A lysine at the end of a helix marked this site on 2,4-dihydroxyhept-2-ene-1,7-dioic acid aldolase from Alphaproteobacteria. Nearby lay a patch of phenylalanines and a second helix bearing a histidine and an arginine. All structures and binding effects described here were computed, and none was measured.

Target: MTRSATTTIHSTKAGSYLQQLCKHFGHKVEADFTPNSGWIKFGFGRADLSAEPDCLKMTATSDDPQALATLKQVLASHLERFAFREDLRIDWKE

Starting antibody Fv: VH: QVKLVQSGAEVKKPGASVKVSCKASGYSFTKNNYAWVRQAPGQGLEWIGEINLRLGTTNYAQKFQGRATMTADTSTSTVYMELSSLRSEDTAVYYCARSSGTSGTLDVWGQGTTVTVSS VL: DIQMTQSPSSLSASVGDRVTITCQASQDIGYELNWYQQKPGKAPKLLIYYARFLQSGVPSRFSGSGSGTDYTFTISSLQPEDIATYYCQQDFGGIPTFGGGTKVEIK

Numbering is sequential along each chain, not by an antibody scheme. Binder residues carry VH or VL, and unprefixed residues, such as that lysine, K28, belong to the target. Each mutant was built on and compared with the template, the best design up to that point.

## Mutant 1

VH K31R with VH T102G likely made a poorer binder than the template. VH R31 gained a salt bridge to E30, and VH G102 kept the backbone hydrogen bond to G43. However, VL D91 lost its salt bridge to K28, and VL D28 its packing against R81. Neither mutation was tested alone.

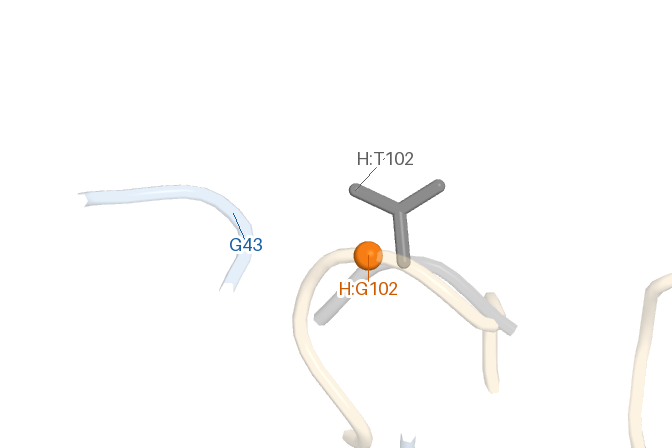
VH T102G beside G43, with the old side chain in gray, the new in orange and the target in blue. Each close-up shows one of several predicted models, with close polar atoms joined by dashes; the text counts only contacts that most of the models share.

## Mutant 2

The VL Q27E, VL Y31L mutant was set against the template, and its predicted binding was superior. In CDR-L1, the glutamate turned a glancing contact with R81 into a salt bridge, while leucine covered Q73 and V74 as tyrosine had. Either could have helped, and both were carried forward.

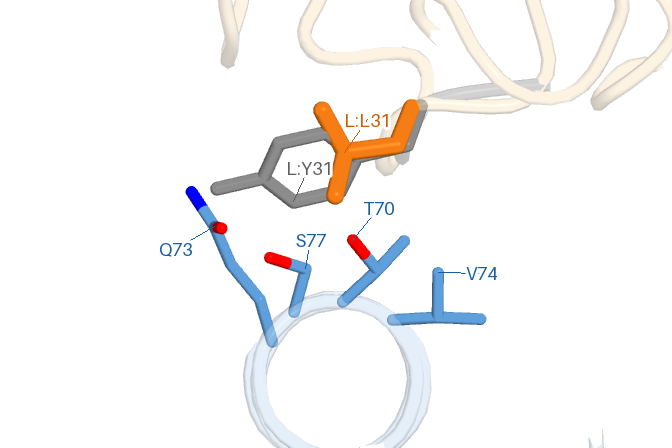
VL Y31L with T70, Q73, V74 and S77.

## Mutant 3

Modelled binding after VL Y50V and VL R52S was worse than the template's. In CDR-L2, tyrosine had spanned F42, F44 and V74, whereas the short valine reached only F44. Serine gave up the arginine's hydrogen bond and packing with T70. Both losses plausibly mattered.

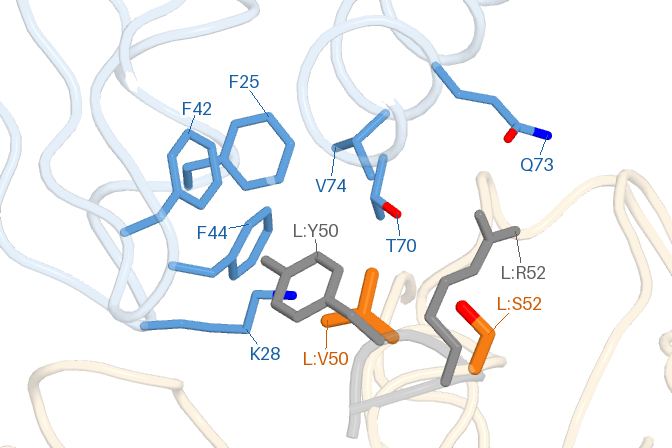
VL Y50V and VL R52S facing F42, F44, T70 and V74.

## Mutant 4

VL D91Q likely gave a better binder, and it entered the template. This CDR-L3 residue lost its salt bridge and backbone hydrogen bond to K28, and VL E32 also lost its bridge, as the lysine paired with VH E50 instead. That pairing may have suited K28 better, but the contacts did not clearly explain the gain.

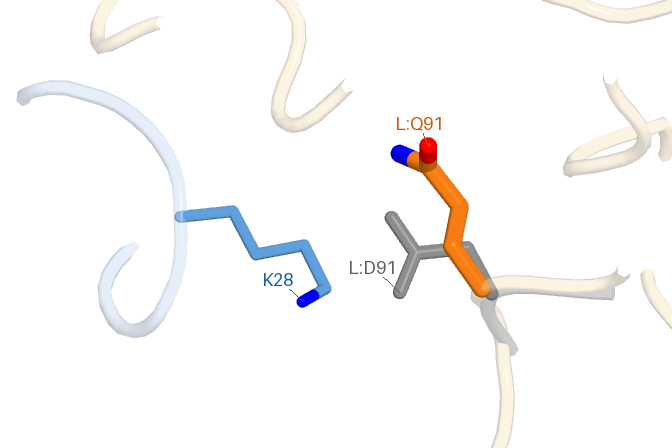
VL D91Q next to K28.

## Mutant 5

Against the template, the combination of VH G101V, VL Y50F, VL F53L and VL P96D was computed to bind better. VH V101 added packing against V29 and E30, and VL D96 offered the positive K28 another salt bridge. VL F50 held F42, F44 and V74 without a hydroxyl, while VL L53 kept F44 and T70 and traded A67 for Q66. VL Y49 also settled against F44. All four mutations were kept, their separate contributions unknown.

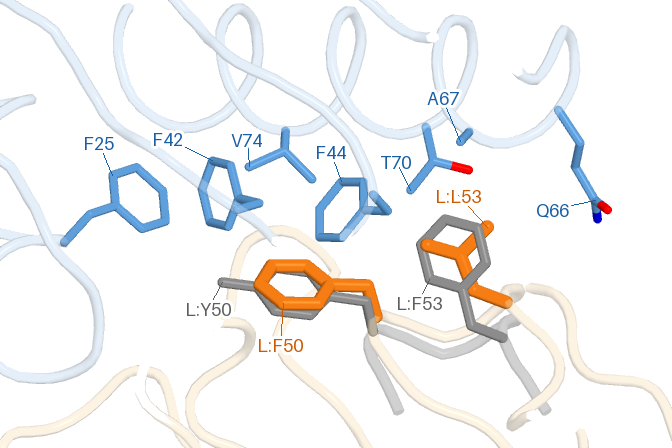
VL Y50F and VL F53L among F42, F44, Q66, A67, T70 and V74.

## Mutant 6

Predicted binding after VH V101I, VL E27F, VL F50H and VL R52V fell below the template's. Isoleucine packed as valine had, but the more polar VL H50 lost F42 and V74. Nonpolar contacts replaced both the salt bridge to R81 and the hydrogen bonds from VL R52 to Q66 and Q73.

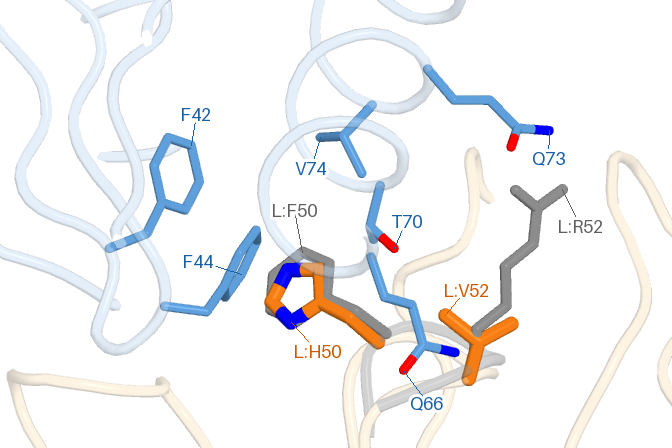
VL F50H and VL R52V with F42, F44, Q66, Q73 and V74.

## Mutant 7

VH E50D, VH G104L, VL Y49F and VL L53Y likely made a far poorer binder. The shorter VH D50 no longer reached K28. VH L104 pressed against K28 and V29, perhaps crowding out VH V101, which lost V29. Both VL residues stayed on F44, and VL Y53 added a hydrogen bond to D64.

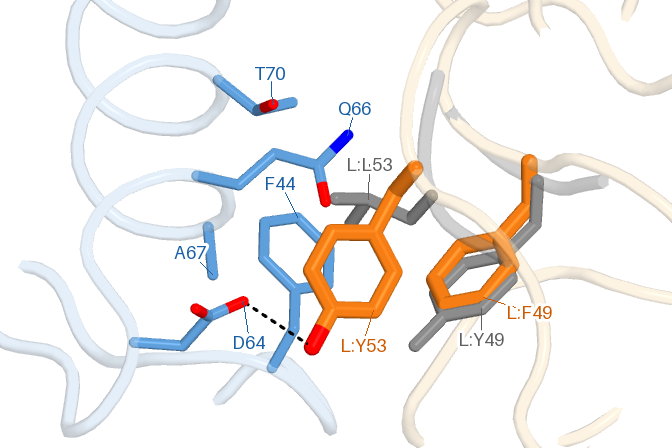
VL L53Y and VL Y49F near F44, D64 and A67.

## Mutant 8

The VH T102L mutant was indistinguishable from the template in predicted binding. Leucine kept the packing and hydrogen bond with G43. That bond joined backbone to backbone, which probably explains the tolerance for a different side chain.

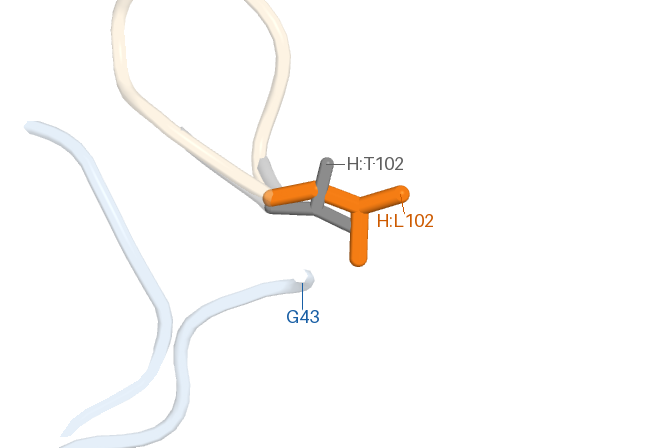
VH T102L beside G43.

## Mutant 9

Expected binding after VL R52K was on par with the template's. Lysine, also long and positively charged, reproduced the hydrogen bonds to Q66 and Q73. The template retained arginine.

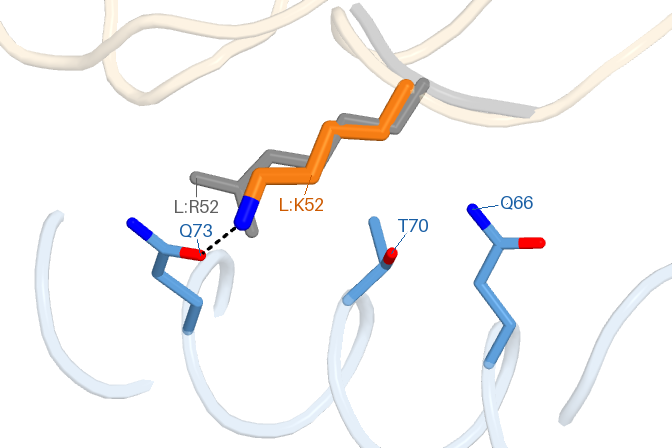
VL R52K with Q66, T70 and Q73.

## Mutant 10

VH V101F with VH T102L was likely level with the template. The phenyl ring lay against E30 but lost V29, and leucine again preserved the contacts with G43. Extra bulk in this part of CDR-H3 brought no evident benefit.

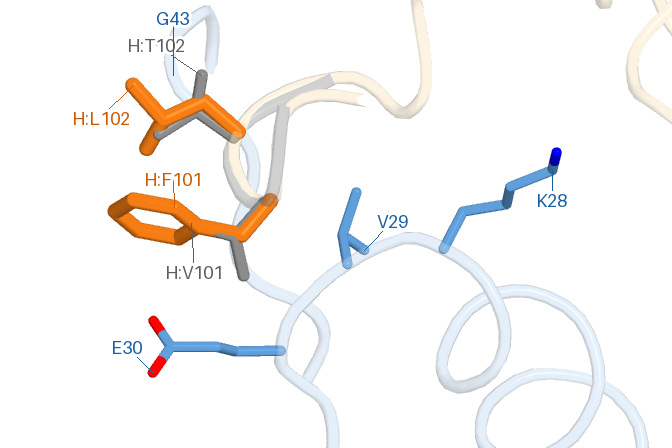
VH V101F and VH T102L near K28, V29, E30 and G43.

## Mutant 11

Compared with the template, the VH L55N, VH S100T mutant showed no clear change in computed binding. VH L55 had only grazed G26 and H27, so asparagine's lack of a steady contact probably cost little. Threonine, like serine, merely brushed K28.

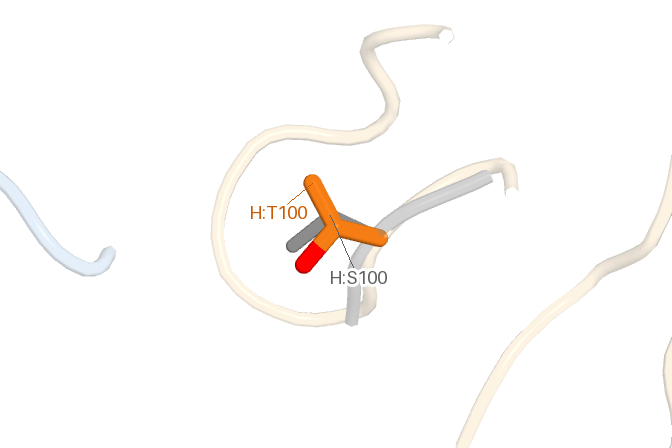
VH S100T, with no target residue close enough to be drawn.

## Mutant 12

Modelled binding after VL D28Y and VL G30Q matched the template's. Glutamine packed against S77, H78 and R81, where glycine had offered little, but tyrosine lost the backbone hydrogen bond to R81. Gain and loss may have cancelled.

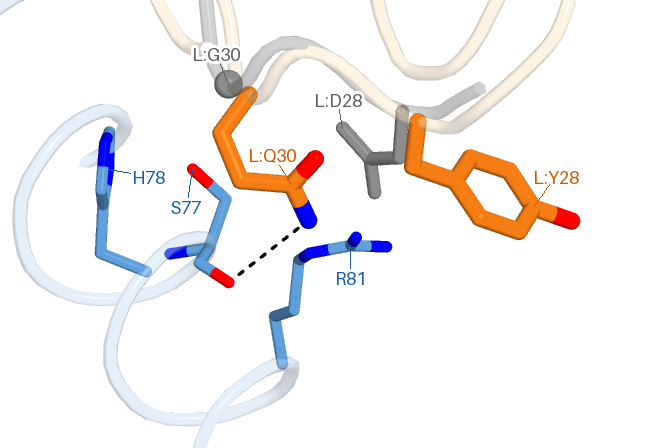
VL G30Q and VL D28Y along S77, H78 and R81.

## Mutant 13

VH V101I, VL G30P, VL L31R and VL R52Y likely left binding about unchanged. Isoleucine kept V29 and E30, and proline rested against S77, H78 and R81. VL Y52 lost the hydrogen bonds to Q66 and Q73, while VL R31 made its own to Q73, possibly compensating.

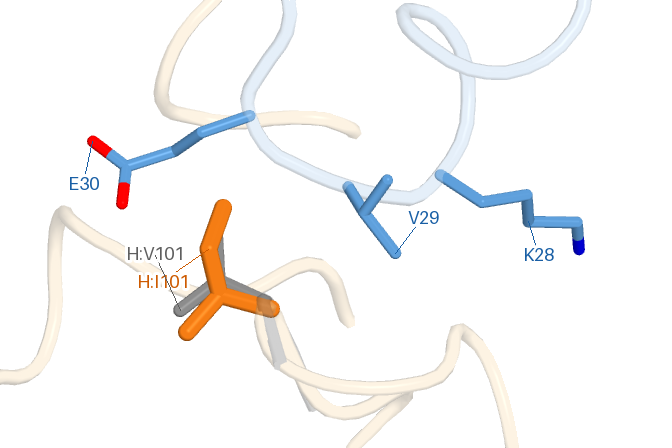
VH V101I beside K28, V29 and E30.

## Mutant 14

Set against the template, the mutant with VH L55F, VH S103I, VH G104P and VL F50L was predicted to be far inferior. VL L50 lost F42 and V74, and VH P104 moved against K28 and V29, while the other two residues made little or no contact. As in mutant 7, a large drop accompanied replacement of VH G104, suggesting that CDR-H3 needed glycine's small size or flexibility, though no mutant isolated it.

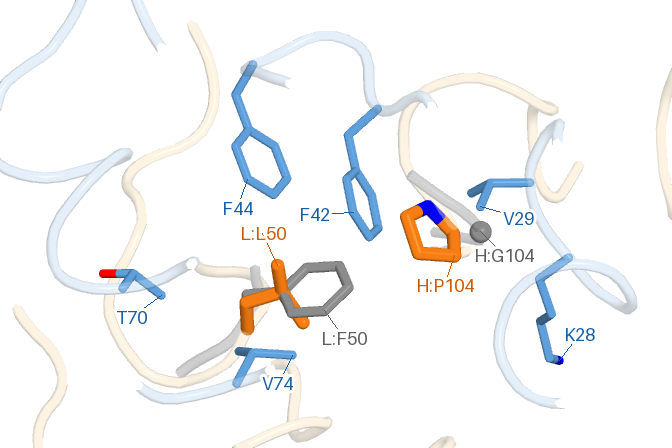
VL F50L and VH G104P with K28, V29, F42, F44 and V74.

## Mutant 15

Computed binding after VH S99G, VL L31M, VL Y49W and VL F50Y was worse than the template's. The new VL residues kept their predecessors' contacts, tryptophan added G43, and glycine gave up only a faint touch on K28. The cost may have been indirect, since VH N33 lost its hydrogen bond to the H27 backbone and VL L53 left Q66.

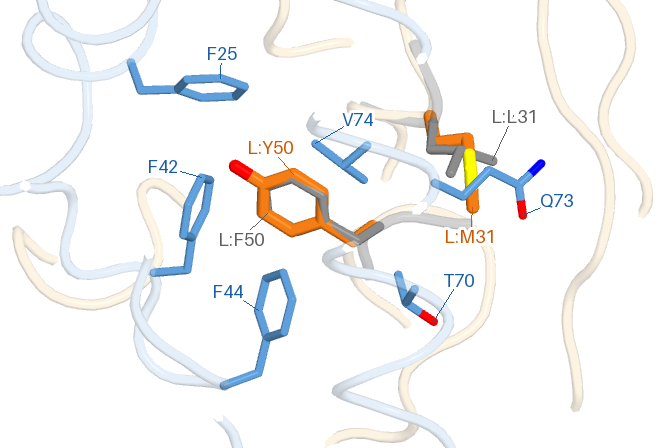
VL F50Y and VL L31M facing F42, F44, Q73 and V74.

## Mutant 16

VL L31I was likely on par with the template. Isoleucine covered Q73 and V74, as had every residue tried there, so this stretch of helix seemed undemanding about side-chain shape.

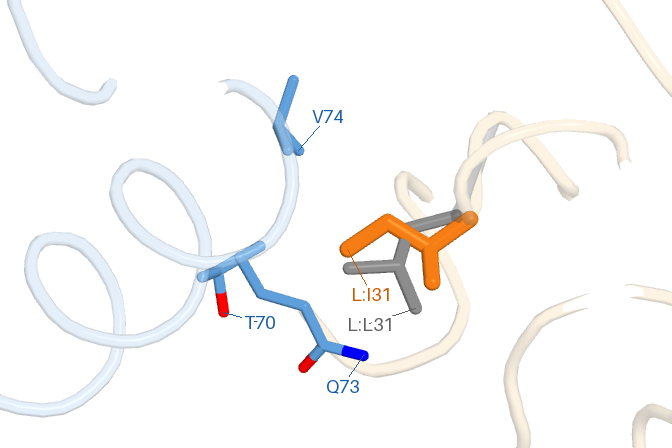
VL L31I against T70, Q73 and V74.

## Mutant 17

The VH E50Y, VL E27W mutant could not be told from the template in predicted binding. The glutamates' salt bridges to K28 and R81 disappeared, as did the hydrogen bond from VL D28 to R81. Tryptophan's packing against R81 and a new backbone hydrogen bond between VH V101 and E30 may have compensated, and VL D96 still paired with K28.

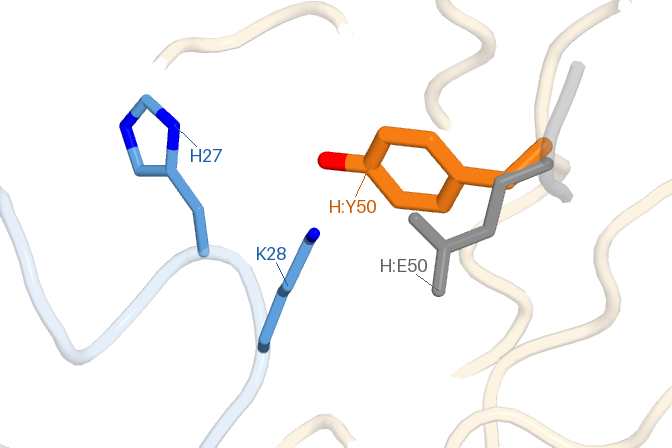
VH E50Y near H27 and K28.

## Mutant 18

Expected binding after VL G30Y was about equal to the template's. Tyrosine lay across S77, H78 and R81, and VH V101 gained a backbone hydrogen bond to E30. However, R81 lost its polar links to VL E27 and VL D28, in an apparently even trade.

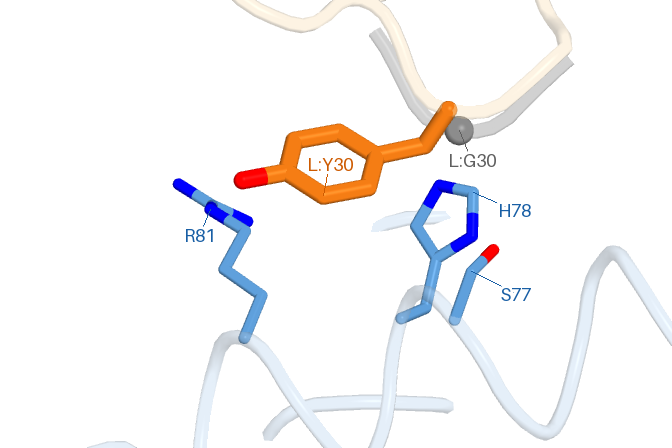
VL G30Y with S77, H78 and R81.

## The resulting design

Mutant 5 was the best overall, with a confidently modelled interface and predicted binding far better than at the start. It carried VH G101V, VL Q27E, VL Y31L, VL Y50F, VL F53L, VL D91Q and VL P96D.

Final Fv: VH: QVKLVQSGAEVKKPGASVKVSCKASGYSFTKNNYAWVRQAPGQGLEWIGEINLRLGTTNYAQKFQGRATMTADTSTSTVYMELSSLRSEDTAVYYCARSSVTSGTLDVWGQGTTVTVSS VL: DIQMTQSPSSLSASVGDRVTITCQASEDIGLELNWYQQKPGKAPKLLIYFARLLQSGVPSRFSGSGSGTDYTFTISSLQPEDIATYYCQQQFGGIDTFGGGTKVEIK

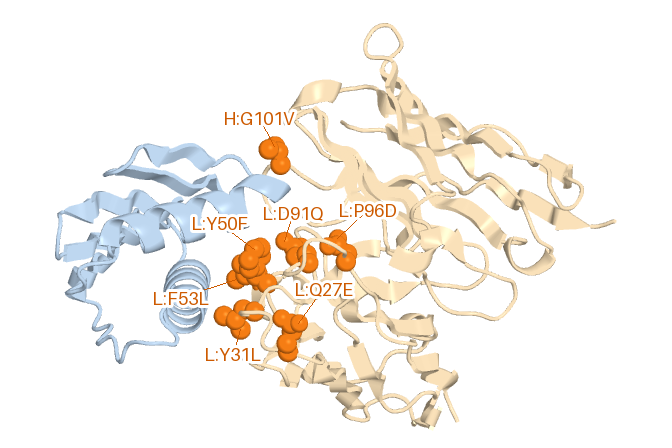
The whole final complex, with the target in pale blue, the binder in pale orange and side chains changed from the start as orange spheres.

## What the target wants

The predictions favored carefully placed acids around K28: VL D96 and VH E50, with neutral glutamine at VL 91. They also favored a six-membered aromatic ring at VL 50 spanning the hydrophobic F42, F44 and V74, flanked by VL Y49, VL L53 and VL L31. VH N33, VH N52, VH R54 and VH T102 hydrogen-bonded to the target's backbone, and a hydrophobic residue at VH 101 lay against E30. A long, positive hydrogen-bond donor suited VL 52. Glutamate at VL 27 suited R81, although its salt bridge, like that of VH E50, could be exchanged for other contacts.

The predictions disfavored valine, histidine or leucine at VL 50 and, most strongly, replacement of VH G104, though both lessons came from combined mutations. Added bulk at VL 30, VH 101 or VH 102 beyond that of the final design was tolerated but brought no predicted gain.